A nanobody interface with dual specificity protein phosphatase 23

The starting design is a 123-residue nanobody (VHH) that sits against a largely loop-built surface of dual specificity protein phosphatase 23, using all three CDRs and part of its framework. All structures described here are predictions, and each outcome is computed from them rather than measured. Residues are numbered sequentially along each chain, not by an antibody scheme.

Target sequence: MASAQPPNFSWVDPGKVAGLAMPRMTAHYQYLLNSGIKHLVTLTERKPPDHDTCPDLTLHHIKINDFCAPTFEQINRFLTIVEEANASGQAVAVHCLHGFGRTGTMLACYLVKSRKISGIDAINEIRRIRRGSIETREQEQMIVQFYQQNKV

Starting nanobody sequence: QVQLVESGGGLVQAGGSLRLSCAASGSISDYLVMGWYRQAPGKERELVAAIRSGGYTIYADSVKGRFTISRDNAKNTVYLQMNSLKPEDTAVYYCNFKALLPGSGLGIAEYYWGKGTPVTVSS

In CDR1, Asp30 forms a salt bridge with target Arg131, while Leu32 and Val33 rest on target Phe100 and His98, respectively. In CDR2, Arg52 lies against target Asn8 and hydrogen-bonds to the backbone of target His98, and Tyr56 covers target Pro7 and Arg24. Ile58 and framework Leu47 both meet target Leu97. CDR3 reaches the stretch from target Arg127 to Glu135, with nanobody Lys98 and Tyr111 converging on the glutamate. Each mutant is made from, and compared with, the best design so far, called the working design.

The first mutant combines Tyr56→Val with Lys98→Gln, and the modelled interface deteriorates sharply. No reliable pose emerges, so only the earlier contacts can guide interpretation. Valine offers much less surface than the tyrosine ring that covered target Pro7 and Arg24. Lys98 lay against target Phe100, hydrogen-bonded to the backbone of target Gly132 and formed a salt bridge with target Glu135, which neutral glutamine cannot do. Either replacement could be responsible.

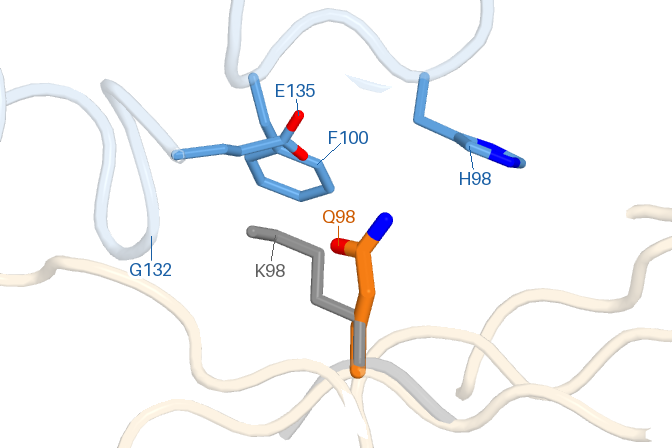
Lys98→Gln laid onto the earlier pose near target His98, Phe100, Gly132 and Glu135, with the old side chain gray, the new one orange and target residues blue. In every panel, a dashed line is a polar contact in that particular model; the description keeps to bonds found in a majority of the models.

With Leu32→Met and Ile108→Glu, the modelled interaction becomes much weaker, and the nanobody cannot be placed with confidence. Methionine is hydrophobic but more flexible than the leucine that rested on target Phe100. Glutamate puts a charge where Ile108 lay along target Arg127. Although that might seem a favorable pairing, a nearby opposite charge does not guarantee a salt bridge, and this part of the target also carries acidic residues.

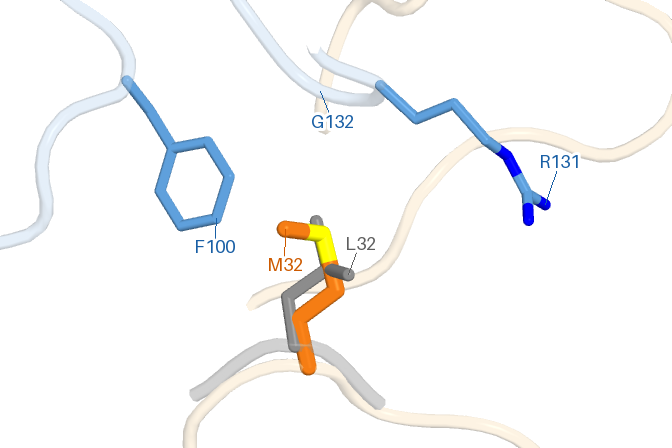
Leu32→Met on the earlier pose, with target Phe100, Arg131 and Gly132.

Tyr56→Ile together with Leu106→Arg weakens the modelled interaction, again leaving the pose uncertain. Isoleucine, like valine, lacks the flat ring that met target Pro7 and Arg24. Nanobody Leu106 only grazed target Arg127, but an arginine in its place could introduce repulsion. The two effects cannot be separated.

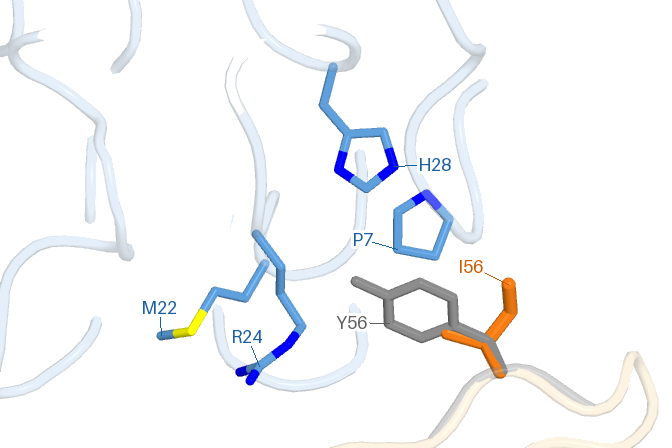
Tyr56→Ile placed in the earlier pose beside target Pro7, Met22, Arg24 and His28.

For Lys98→Pro and Tyr111→Arg, the result is a large deterioration of the modelled interface, with no dependable pose. Both original side chains engaged target Glu135, the lysine through a salt bridge and the tyrosine through a hydrogen bond, and the tyrosine also leaned on target Phe67. Proline additionally restricts the backbone and may distort the base of CDR3.

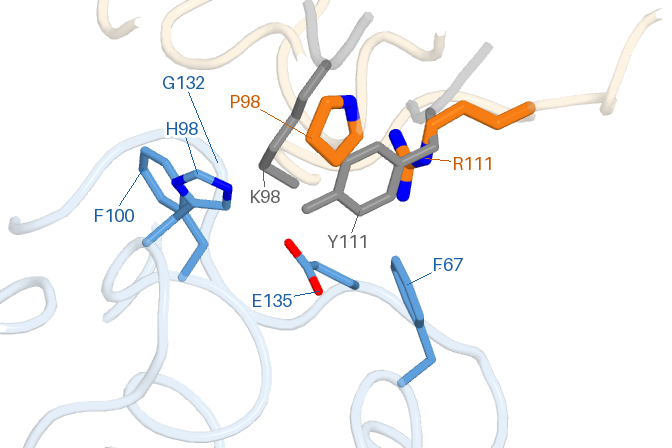
Lys98→Pro and Tyr111→Arg overlaid on the earlier pose, with target Phe67, His98, Phe100, Gly132 and Glu135.

The single replacement Arg52→Ser makes the modelled interaction far weaker. The prediction no longer settles on a pose. Arginine spanned the gap to target Asn8 and the backbone of target His98, and serine is probably too short to reach either. This suggests a need for a large side chain here, without showing that it must be charged.

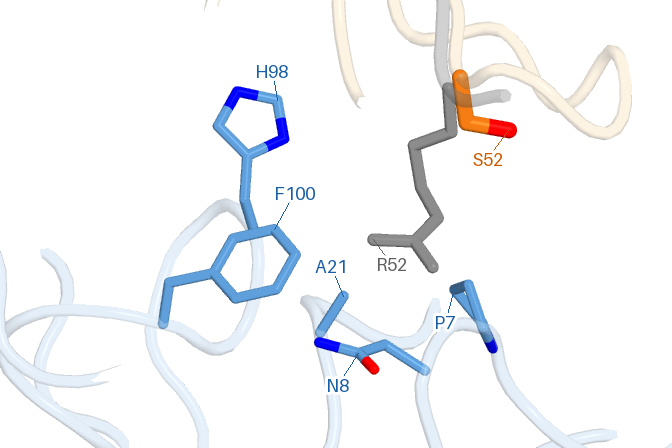
Arg52→Ser on the earlier pose, among target Pro7, Asn8, Ala21, His98 and Phe100.

When Leu106→Glu is paired with Ala109→Asn, the modelled interface deteriorates greatly and its geometry becomes uncertain. Leu106 and Ala109 made only glancing contact with target Arg127 and Gly132, respectively, so those contacts do not explain so large an effect. The more polar residues may change the shape of CDR3, whose Gly107 shared a backbone hydrogen bond with target Gly132.

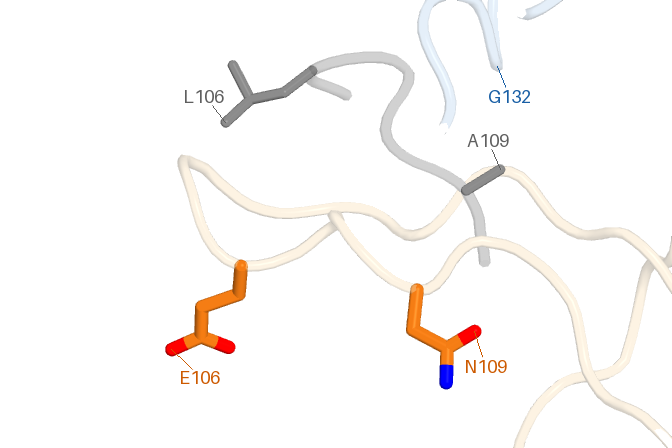
Leu106→Glu and Ala109→Asn set onto the earlier pose near target Gly132.

Lys98→Leu with Tyr111→Arg gives a much weaker modelled interaction and no trustworthy pose. The pair removes the lysine salt bridge to target Glu135 and the aromatic ring beside target Phe67. Because leucine is far gentler on the backbone than proline, backbone strain alone is unlikely to account for both mutants that carry Arg111.

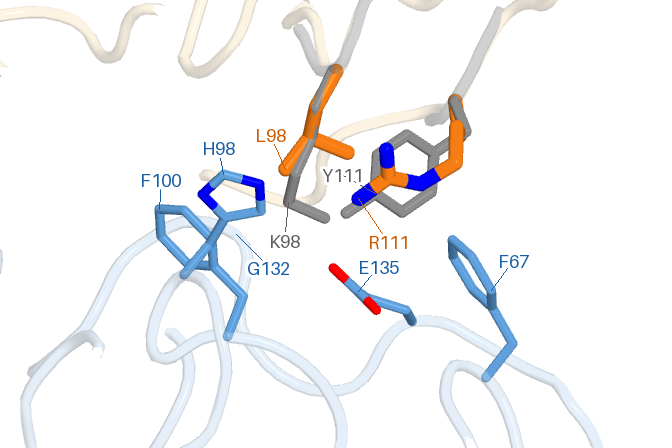
Lys98→Leu and Tyr111→Arg on the earlier pose, with target Phe67, His98, Phe100, Gly132 and Glu135.

Combining Ile58→Val with Lys98→Leu improves the modelled interface, and this mutant becomes the working design. Leu98 keeps the contact with target Phe100 but gives up the salt bridge to target Glu135 and the hydrogen bond to target Gly132. The shorter Val58 now only brushes target Leu97, and the salt bridge between nanobody Asp30 and target Arg131 also disappears. These losses do not explain the gain. Leucine may suit the neighboring phenylalanine better than a charged group that must shed its water, although Val58 may also contribute. The lysine is evidently dispensable in this setting.

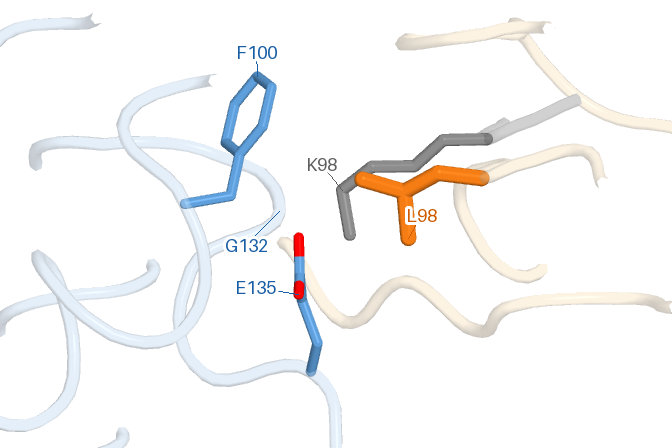
Lys98→Leu beside target Phe100, Gly132 and Glu135.

Tyr111→Arg, made alone in the new working design, causes the modelled interface to deteriorate markedly, with no well-defined pose. Here the effect belongs to one replacement. The tyrosine's ring against target Phe67 and its hydrogen bond to target Glu135 appear to anchor this design in a way that arginine cannot, despite its complementary charge.

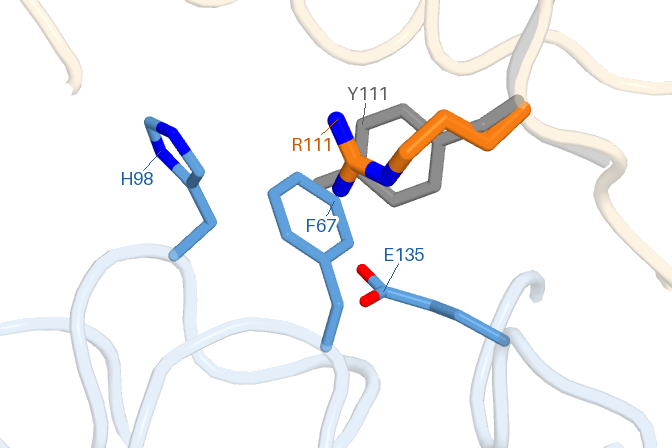
Tyr111→Arg laid onto the earlier pose near target Phe67, His98 and Glu135.

With Arg52→Tyr and Ile108→Arg, the modelled interaction gets stronger, and both replacements enter the working design. Arg52 had by this stage retained only slight contact with target Ala21 and His98. Tyr52 fills the space among target Pro7, Asn8, Ala21 and His98 and hydrogen-bonds to the histidine, a role suited to a broad ring with a polar tip. Whereas Ile108 lay on target Arg127, Arg108 runs along target Glu135 and Thr136 and forms a salt bridge with target Glu140, at the price of approaching target Arg137.

The interface also rearranges elsewhere. Framework Tyr37 leaves target Asp66 and Phe67 to rest on target Leu97 and hydrogen-bond to target His98. Nanobody Asp30 recovers its salt bridge with target Arg131, and Tyr56 loses contact with target Arg24. Neither replacement can be credited separately.

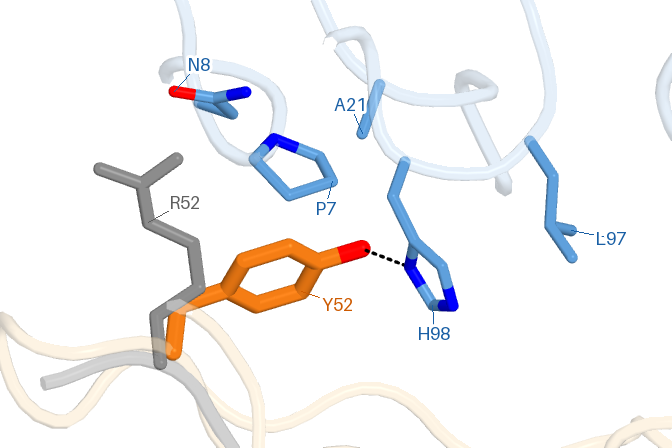
Arg52→Tyr, with the old nanobody laid onto the new pose, among target Pro7, Asn8, Ala21, Leu97 and His98.

Val33→Phe leads to a far weaker modelled interaction. The valine nestled against both target His98 and Phe100, whereas the phenylalanine touches only the histidine. The likely reason is that this space fits a compact side chain and cannot accommodate a ring.

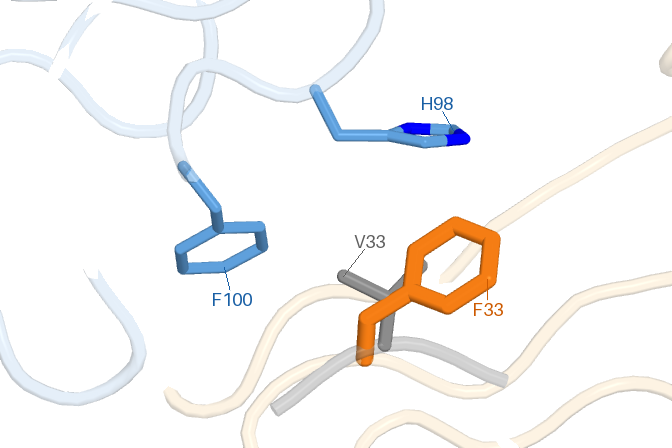
Val33→Phe next to target His98 and Phe100.

The modelled interface deteriorates with Tyr56→Trp and Arg108→Lys. Tryptophan preserves the hydrogen bond to the backbone of target Gln5 and spreads along target Gln5 through Asn8, but it loses the hydrogen bond that tyrosine now makes with target His28. Lys108 merely skims the surface around target Glu135 and Thr136 and forms no salt bridge with target Glu140. Both replacements keep the general chemical class while losing a specific polar contact, and either loss could matter.

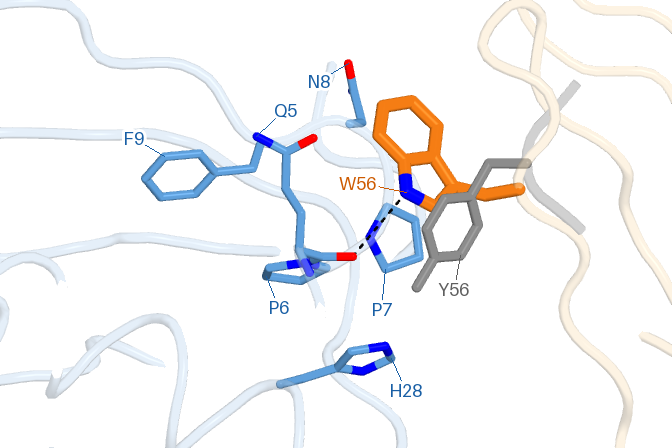
Tyr56→Trp with target Gln5, Pro6, Pro7, Asn8, Phe9 and His28.

Tyr111→Arg, now made in the design carrying Tyr52 and Arg108, strengthens the modelled interaction and is carried forward. Arginine maintains the contact with target Phe67 and exchanges the hydrogen bond to target Glu135 for a salt bridge. The same replacement was very damaging before those two residues arrived. Plausibly they hold the nanobody in a position where the arginine can reach the glutamate, so an outcome in one background need not carry over to another.

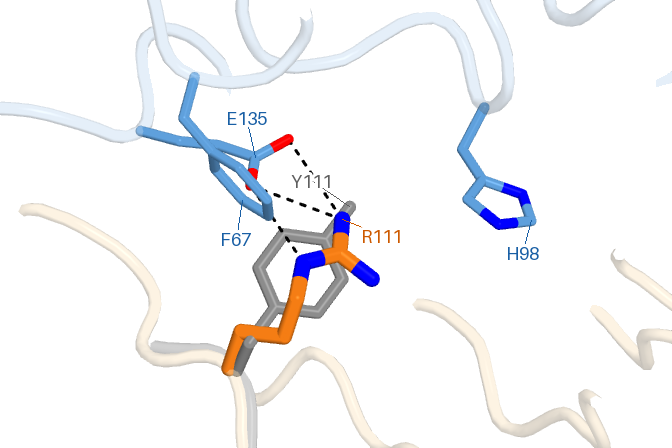
Tyr111→Arg beside target Phe67, His98 and Glu135.

Val58→Phe produces a large deterioration in the modelled interface. Valine sat against target Pro7, while phenylalanine turns to target Arg24. Neighboring Tyr56 loses its hold on target Pro6 and the backbone of target Gln5, and framework Leu47 parts from target His98. A new contact between nanobody Leu100 and target Arg131 does not compensate. The bulky ring appears to push this side of the nanobody out of place.

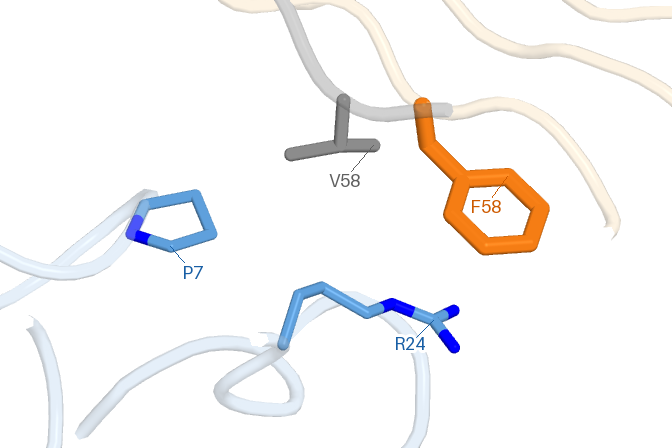
Val58→Phe near target Pro7 and Arg24.

Under Ile28→Thr and Arg108→Gly, the modelled interaction weakens greatly, and no convincing pose remains. Ile28 had no consistent contact with the target, whereas glycine removes the whole side chain that followed target Glu135 and Thr136 to Glu140 and also loosens the loop. Position 108 is therefore the likelier cause, although an indirect effect through CDR1 cannot be excluded.

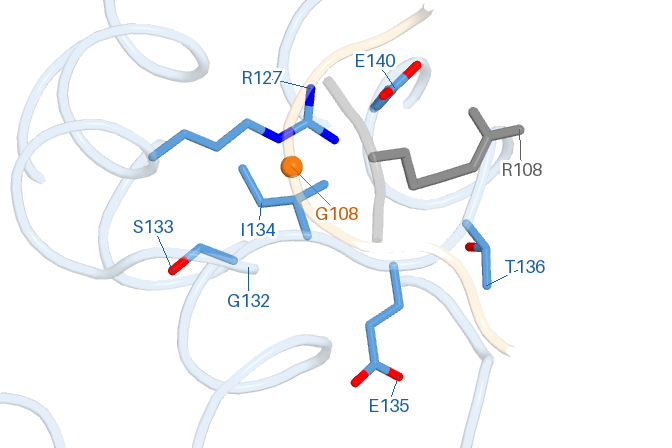
Arg108→Gly on the earlier pose, with target Arg127, Gly132, Ser133, Ile134, Glu135, Thr136 and Glu140.

The best design overall carries Arg52→Tyr, Ile58→Val, Lys98→Leu, Ile108→Arg and Tyr111→Arg. Its modelled interface is confidently predicted and much improved over the starting one.

Final nanobody sequence: QVQLVESGGGLVQAGGSLRLSCAASGSISDYLVMGWYRQAPGKERELVAAIYSGGYTVYADSVKGRFTISRDNAKNTVYLQMNSLKPEDTAVYYCNFLALLPGSGLGRAERYWGKGTPVTVSS

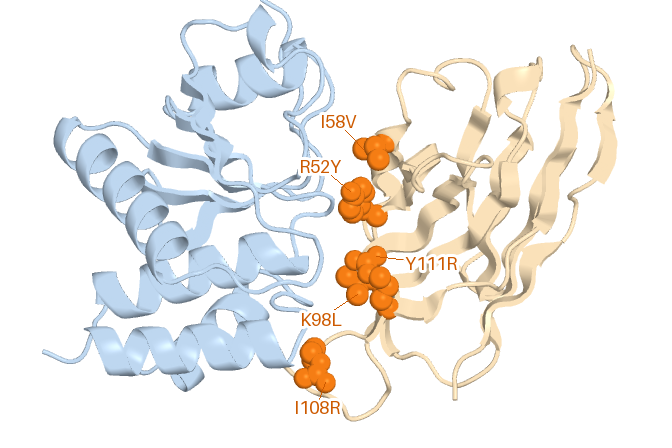
The whole final complex, with the target pale blue, the nanobody pale orange and side chains that differ from the start shown as orange spheres.

Against this target, the predictions favor a closely fitted hydrophobic center flanked by well-placed polar groups. Target His98 and Phe100 are met by compact Val33 and by Leu32 and Leu98, with framework Tyr37 and Leu47 in support. The target's N-terminal loop suits tyrosines at nanobody positions 52 and 56, whose rings supply surface while they hydrogen-bond to target His98 and His28, respectively, with a small valine at 58. Target Glu140 and Glu135 pair with arginines at 108 and 111, the latter favored only once Tyr52 and Arg108 are present. Nanobody Asp30 complements target Arg131, and Leu106 lies along target Arg127 and Arg128.

The clearest things to avoid are phenylalanine at 33 or 58 and a side chain as short as serine at 52. The predictions also disfavor every tested mutant that replaces Tyr56, charges position 106 or puts glutamate, lysine or glycine at 108, although each of those changes was made alongside another.